A binder for this site on the YbjN domain-containing protein from Bacillales faces a mixed chemical problem. Hydrophobic side chains lie among lysines, an arginine and acidic residues, and covering the oily surface risks stripping water from the charges beside it.

Target sequence: MSNVAEFRDFLTSEKIYMNELNEDGTTFFRAEQKLKDGWKVLLVFAFNQDENVADLFCFNVAELKNPDKMQAVHTLLNEYNANFRYSKLYEENGTISIRYSYSIEGEFIPDLAFRKLIMLLETAQQVYPRLMEVIWS

Starting minibinder, 79 residues: MKKKVEFMFNIKYFRGYFLKELKEAMGEDAKLGRKKRILLKIVDENGNERELEGEFSLEEVEKILESLDNDNVEFFVEE

The predicted pose of the binder on its target:
Amino acid sequence: MSNVAEFRDFLTSEKIYMNELNEDGTTFFRAEQKLKDGWKVLLVFAFNQDENVADLFCFNVAELKNPDKMQAVHTLLNEYNANFRYSKLYEENGTISIRYSYSIEGEFIPDLAFRKLIMLLETAQQVYPRLMEVIWS
Amino acid sequence: MKKKVEFMFNIKYFRGYFLKELKEAMGEDAKLGRKKRILLKIVDENGNERELEGEFSLEEVEKILESLDNDNVEFFVEE
Repeated sequence: MSNVAEFRDFLTSEKIYMNELNEDGTTFFRAEQKLKDGWKVLLVFAFNQDENVADLFCFNVAELKNPDKMQAVHTLLNEYNANFRYSKLYEENGTISIRYSYSIEGEFIPDLAFRKLIMLLETAQQVYPRLMEVIWS
Repeated sequence: MKKKVEFMFNIKYFRGYFLKELKEAMGEDAKLGRKKRILLKIVDENGNERELEGEFSLEEVEKILESLDNDNVEFFVEE
């Protein structure tokens, strides 16, 4: 059974719904989630074509529209990245997101993989208040 | 009361995960079909908040969740 099929079966067995899409050999699963403050993020679990790399995302944790705050935001992201062991925070075109990627070596364990995605959501919840302070200061 | 995670679960996507986390928080009482004092905080699509507090079994909470769709839910369980 492919790793994608194993992940799909895990989601079904756990009654977790994620939208499954396939584009250019990449299969990915998406789910919307709100942070405690009501802000909406997008969780994504993606497999590369060979299904031996997993790319995990928590998109749209914050939006930065004021270019005067860009350097302060980048400084804060660098401080977070130095502190978090796994989660990588980044800014791209004014959107702050979080990612984590790993090589799938040996047996794919869907429950563990899903917990890694939840880790990104937990990171987003933890950093959101300070990000808002910096962005709107 | 105690809760296990620091965010509300979107029930449209994470109904099963919510129930799994609740089951762990209820411990043996969930396995035995027993009730525990539970507070549910529910936020609908429009941001309207409501609370349901009472003695619930895991199965009763699952039935409550069947009436929800794109709502966000948080639980607290009393030990």

All structures here are computed, and every change in binding is a prediction rather than a measurement. Each mutant is made from the best binder so far, the incumbent, and compared with it.

## E6S

What happens when E6S shortens an acidic loop residue? The mutant is a poorer predicted binder. Binder Glu6 only grazes target Lys36 and Gln125, and the serine version cannot be placed reliably, so the contacts offer no explanation. The starting design stays.

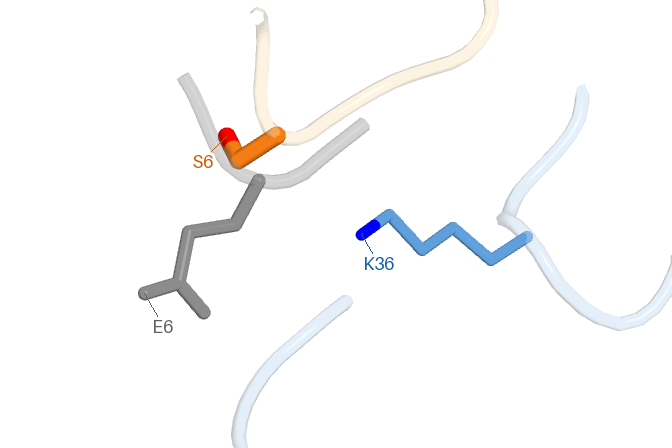
E6S near target Lys36, with the old side chain gray, the new one orange and target residues blue. Dashes in these pictures mark polar contacts in a single prediction; the text follows the consensus of the predictions, so the two can differ.

## F7Q/R15P/N72D

How does F7Q/R15P/N72D, spanning the loop, helix 1 and strand 4, fare? Predicted binding is improved, and this becomes the incumbent. Binder Gln7 lies against target Leu121 and Glu122, as phenylalanine did. Binder Pro15 rests on target Tyr17, whereas arginine only brushed target Lys15. Binder Asp72 keeps asparagine's contact with target Lys34, adding a salt bridge to it and a hydrogen bond to target Gln33. The charge pair and a stiffer helix start may both help, but no mutation can be credited alone.

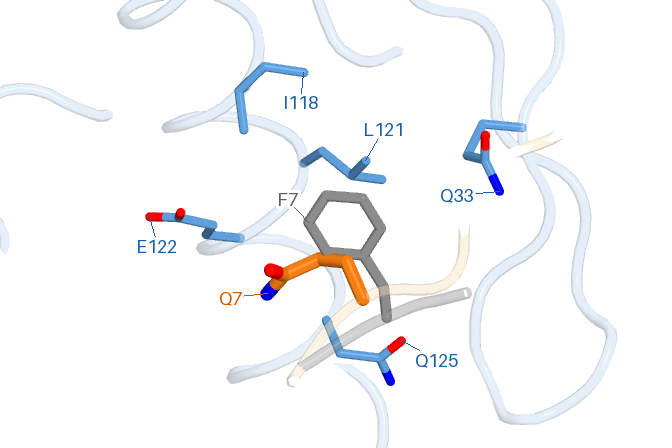
F7Q with target Gln33, Ile118, Leu121, Glu122 and Gln125.

## N10Y

What does an aromatic ring in the loop, N10Y, do? Predicted binding is greatly reduced. Binder Asn10 has a backbone hydrogen bond with target Gln33, while the mutant has no dependable placement. The ring may be too bulky here.

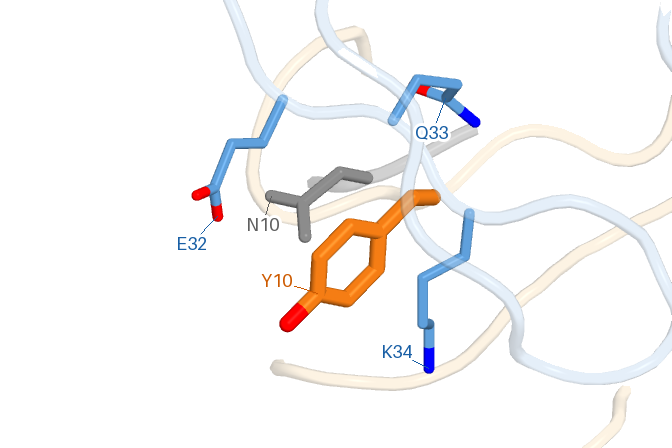
N10Y with target Glu32, Gln33 and Lys34.

## N10S

What about a small polar residue there, N10S? This is a poorer predicted binder. The backbone hydrogen bond to target Gln33 survives, so the contacts do not explain the loss. Asparagine may help shape the loop.

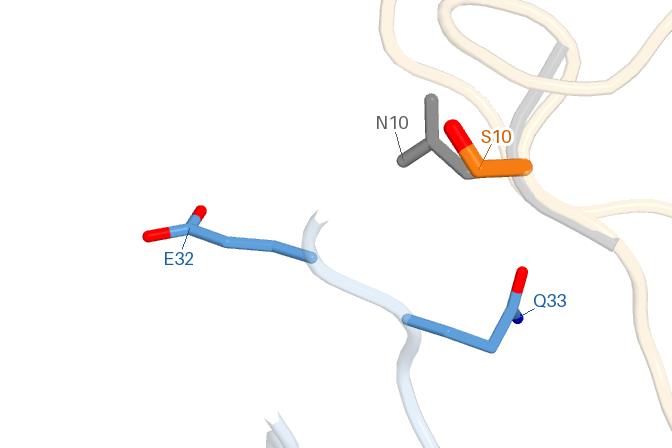
N10S with target Glu32 and Gln33.

## P15Y

How does helix 1 respond to P15Y? The mutant is a much poorer predicted binder. Binder Pro15 sits against target Tyr17, and with tyrosine no reliable complex emerges. Proline's compact, rigid ring probably suits this spot.

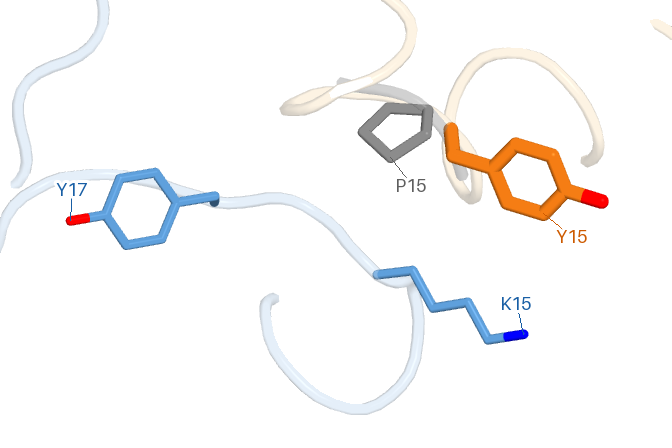
P15Y with target Lys15 and Tyr17.

## Q7R/M8N/K20N

What follows from Q7R/M8N/K20N in the loop and helix 1? Predicted binding is reduced. Binder Arg7 gains a salt bridge to target Glu122, but binder Asn8 loses methionine's contact with target Lys36. Binder Asn20 trades a salt bridge with target Asp111 for a hydrogen bond to target Glu14. Together, the losses seem to outweigh the gains.

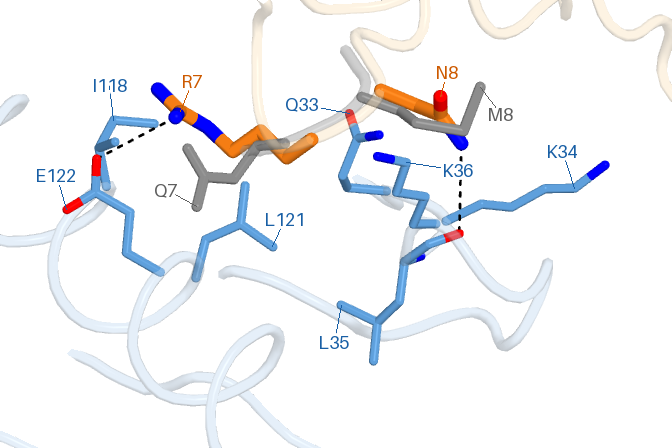
Q7R/M8N with target residues including Gln33, Lys36, Leu121 and Glu122.

## E6R/E21D/E74P

What if E6R/E21D/E74P replaces three glutamates? Predicted binding is sharply reduced. Binder Glu6 hardly reaches the target and Glu21 has no lasting contact, but Glu74 pairs with target Lys36. Proline removes that charge and could distort strand 4, though the mutant's placement is uncertain and the cause is not isolated.

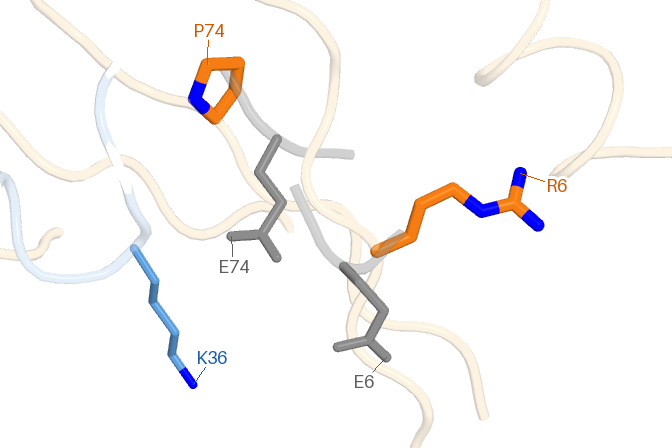
E6R/E74P with target Lys36.

## Q7D

How does a short acid in the loop, Q7D, compare? It gives a much poorer predicted binder. Binder Gln7 touches target Leu121 and Glu122, while the mutant finds no convincing position. Repulsion from that glutamate is a plausible reason.

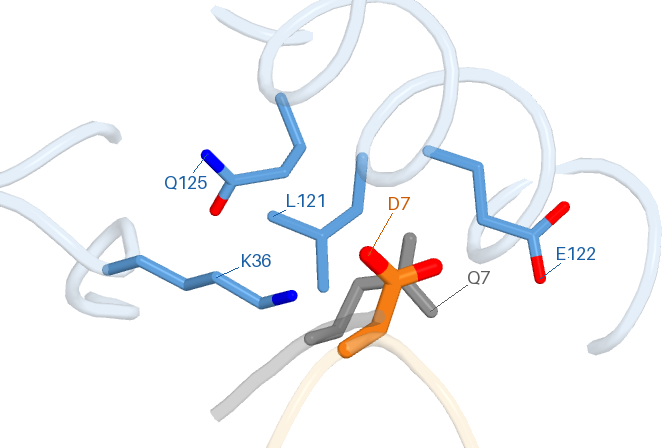
Q7D with target Lys36, Leu121, Glu122 and Gln125.

## D72V

What does D72V do on strand 4? Predicted binding is greatly reduced. Valine cannot supply binder Asp72's salt bridge to target Lys34 or a side-chain hydrogen bond to target Gln33, which may be why no trustworthy complex is modelled.

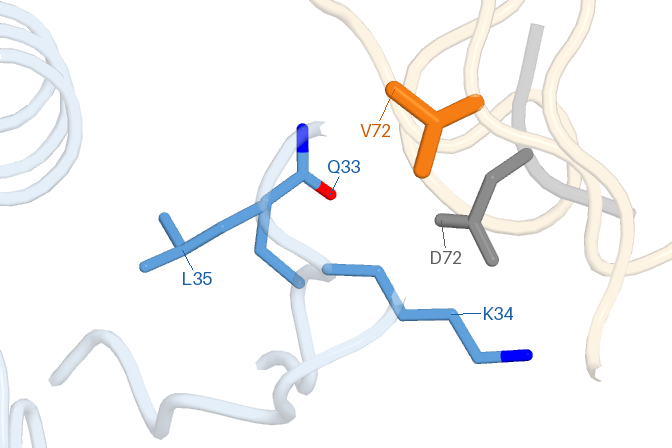
D72V with target Gln33, Lys34 and Leu35.

## E6S with F7Q/R15P/N72D

How does E6S fare in the present incumbent? This time the mutant is a better predicted binder, and it is carried forward. Binder Ser6 makes a backbone hydrogen bond to target Lys36, which glutamate only skimmed, while binder Gln7 loses contact with target Leu121. The same mutation hurt the starting design, so its value appears to depend on the residues that accompany it.

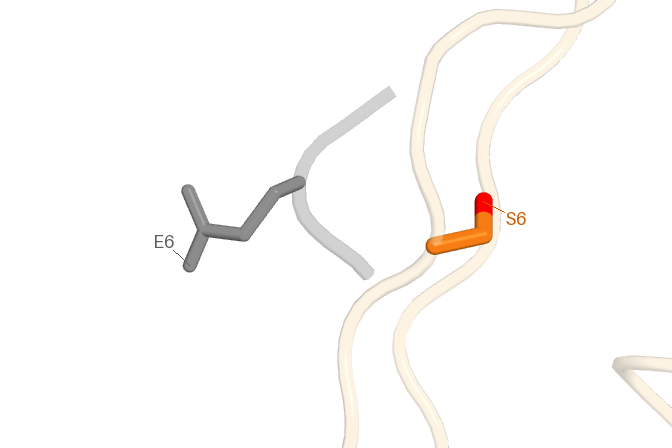
E6S, with the previous binder superimposed on the new pose and no target residue near enough to draw.

## M8F/Y13V/F14M

What comes of exchanging hydrophobic loop residues through M8F/Y13V/F14M? The result is a much poorer predicted binder. Binder Phe14 nestles among target Ile16, Ala31, Leu43 and Phe114. Binder Tyr13 meets target Ala31 and Glu32, and binder Met8 meets target Lys36. The mutant cannot be positioned with confidence, suggesting that shape matters as well as oiliness.

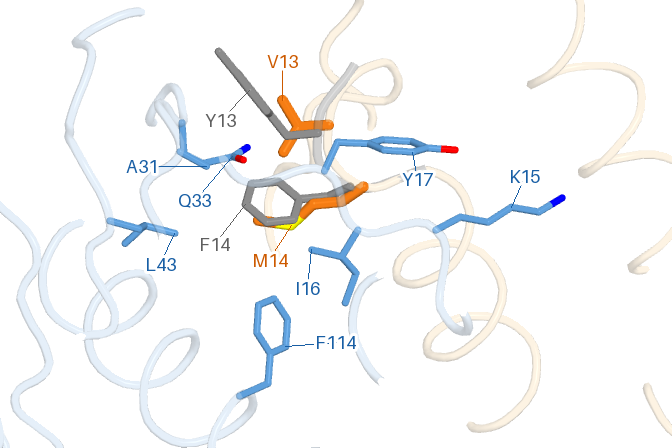
Y13V/F14M with target residues including Ile16, Tyr17, Ala31, Leu43 and Phe114.

## M8K/F9I/F14G

And M8K/F9I/F14G in the same loop? Predicted binding is greatly reduced, with no reliable arrangement of the pair. Glycine removes binder Phe14's ring, isoleucine replaces the phenylalanine touching target Ile118, and lysine brings positive charge near target Lys36. Any of these could contribute.

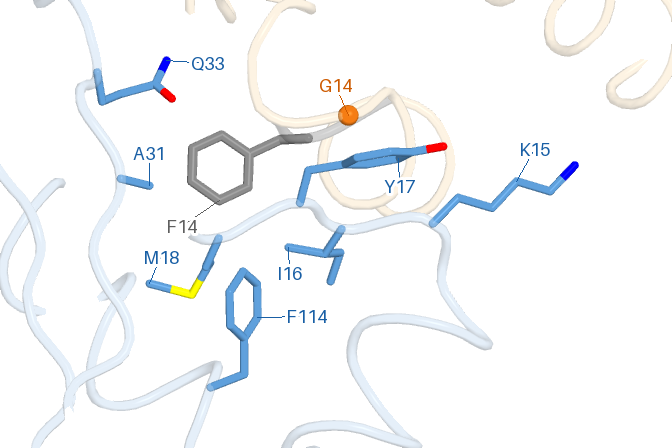
F14G with target residues including Ile16, Ala31, Gln33 and Phe114.

## D72Y

What does D72Y bring to strand 4? The mutant is a far poorer predicted binder. Binder Tyr72 lies against target Gln33 and Lys34 but lacks aspartate's hydrogen bond and salt bridge. Binder Asp44 also loses its backbone hydrogen bond to that lysine. Together with D72V, this suggests that packing cannot replace the polar pairing.

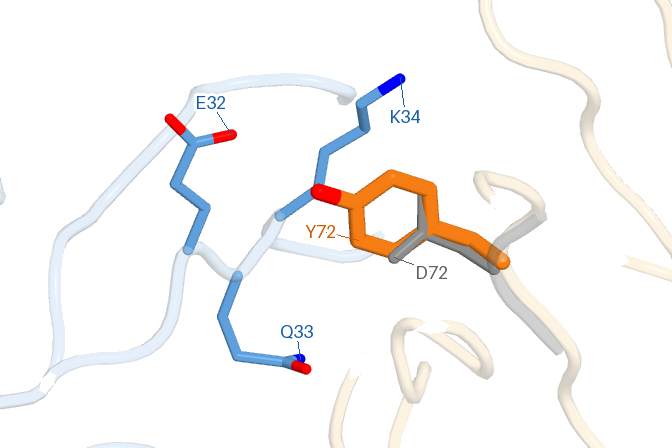
D72Y with target Glu32, Gln33 and Lys34.

## G16W

What happens when G16W adds a side chain to helix 1? Predicted binding is sharply reduced. Binder Gly16 hydrogen bonds to target Lys15, backbone to backbone. So close an approach probably leaves little room for tryptophan, and the mutant has no well-defined placement.

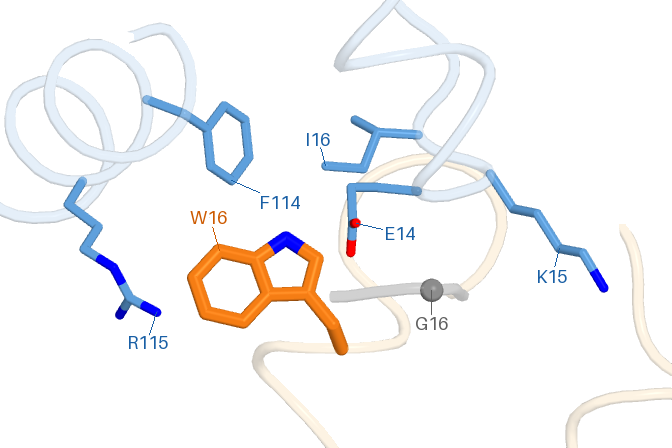
G16W with target Glu14, Lys15, Ile16, Phe114 and Arg115.

## E74W

How does tryptophan fare on strand 4, as E74W? Predicted binding is essentially unchanged, and the incumbent stays. Binder Trp74 keeps contact with target Lys36 without the salt bridge. At target Lys34, binder Met8 gains a contact and binder Asp44 loses its hydrogen bond. The charge pair at binder position 74 seems replaceable.

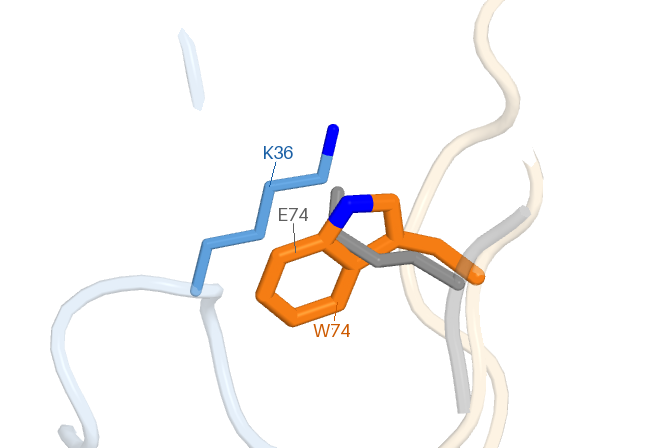
E74W with target Lys36.

## F76E

What does F76E do farther along that strand? The mutant is a better predicted binder and becomes the incumbent. Neither residue touches the target consistently, so contacts do not explain the gain. Longer-range attraction to the target's lysines is one possibility.

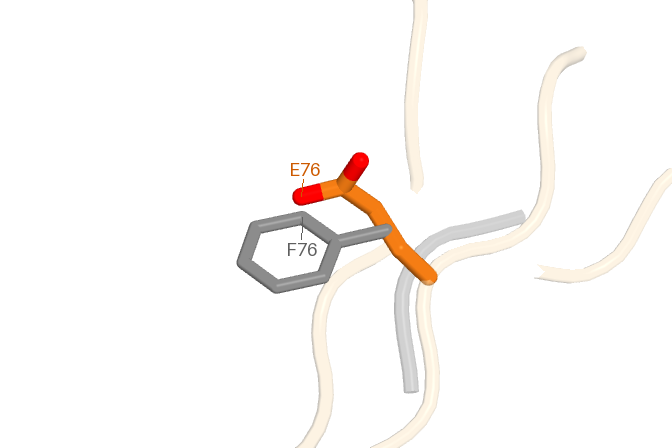
F76E, with no target residue near enough to draw.

## S6D

What if S6D returns an acid to the loop? Predicted binding is reduced. A salt bridge replaces the backbone hydrogen bond to target Lys36. Meanwhile, binder Lys4 comes near that same positive charge, and binder Lys20 loses a salt bridge to target Glu14. These shifts may cost more than the new pair earns.

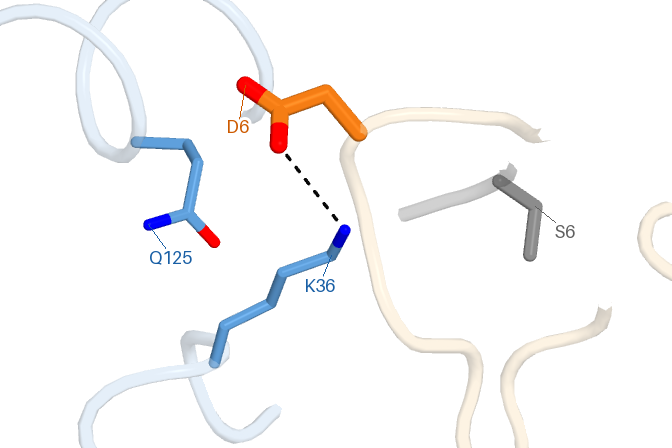
S6D with target Lys36 and Gln125, the previous binder superimposed on the new pose.

## S6P/P15G/E21V

How does S6P/P15G/E21V, in the loop and helix 1, compare? It is a much poorer predicted binder. Binder Pro6 keeps the backbone bond to target Lys36 and touches target Glu122, while binder position 21 still has no regular partner. Binder Gly15 loses proline's contact with target Tyr17, and target Lys34 loses its bonds to binder Asp44 and Asp72. A more flexible helix start may contribute, but the effects cannot be separated.

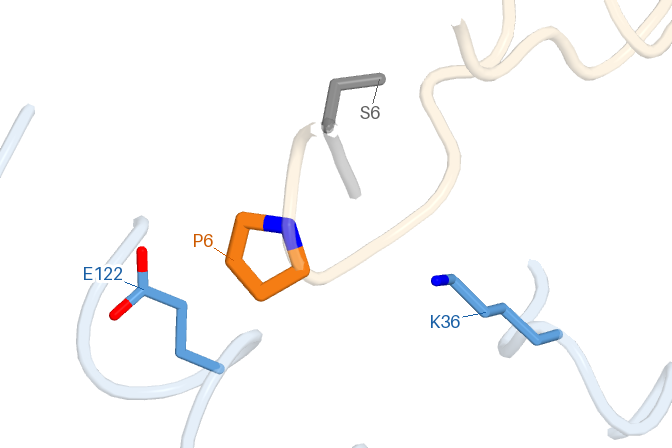
S6P with target Lys36 and Glu122, the previous binder superimposed on the new pose.

## G16E/E24Y/E74Y

What results from G16E/E24Y/E74Y in helix 1 and strand 4? Predicted binding is greatly reduced. Binder Glu16 forms a salt bridge with target Lys15 in place of glycine's backbone bond. The tyrosines give up salt bridges to target Arg115 and Lys36, and binder Met8 loses its bond to target Gln33. Crowding at binder position 16 would agree with G16W, though it is not isolated here.

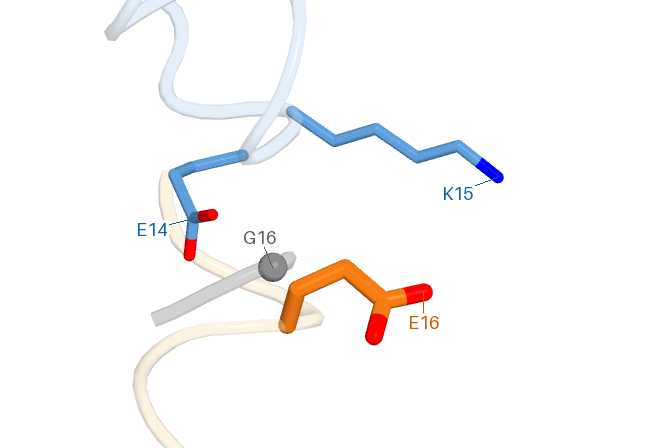
G16E with target Glu14 and Lys15.

## What this target wants

The best design carries E6S/F7Q/R15P/N72D/F76E. It is a far better predicted binder than the start, with a confidently modelled interface.

Final sequence: MKKKVSQMFNIKYFPGYFLKELKEAMGEDAKLGRKKRILLKIVDENGNERELEGEFSLEEVEKILESLDNDDVEFEVEE

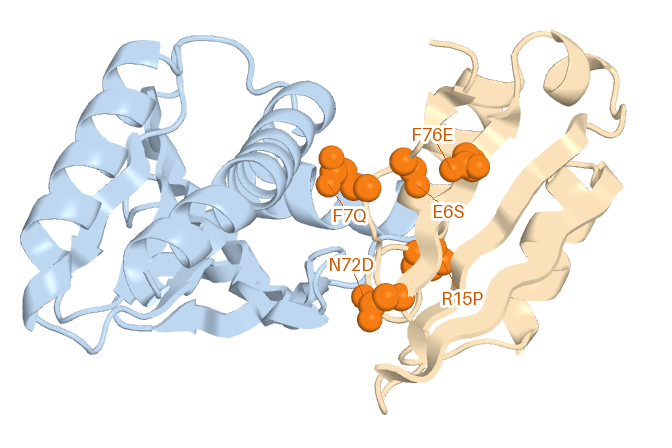
The final complex, with the target pale blue, the binder pale orange and side chains that differ from the start as orange spheres.

The predictions favor an aromatic centre, with binder Phe9, Tyr13, Phe14 and Tyr17 covering target Ile16, Ala31, Leu43, Phe114 and Ile118, although none of these rings is mutated alone. Around it, binder Ser6, Met8, Asn10, Tyr13 and Gly16 make backbone hydrogen bonds. The favored binder has asparagine at 10, compact proline at 15 and glycine at 16, with serine at 6 helping once F7Q/R15P/N72D is present.

Among the charges, the predictions most clearly favor binder Asp72 opposite target Lys34. Binder position 74 tolerates tryptophan, and 76 does better with glutamate than phenylalanine. They argue against bulky rings at binder positions 10, 15 and 16, aspartate at 6 or 7, and hydrophobic replacements at 72.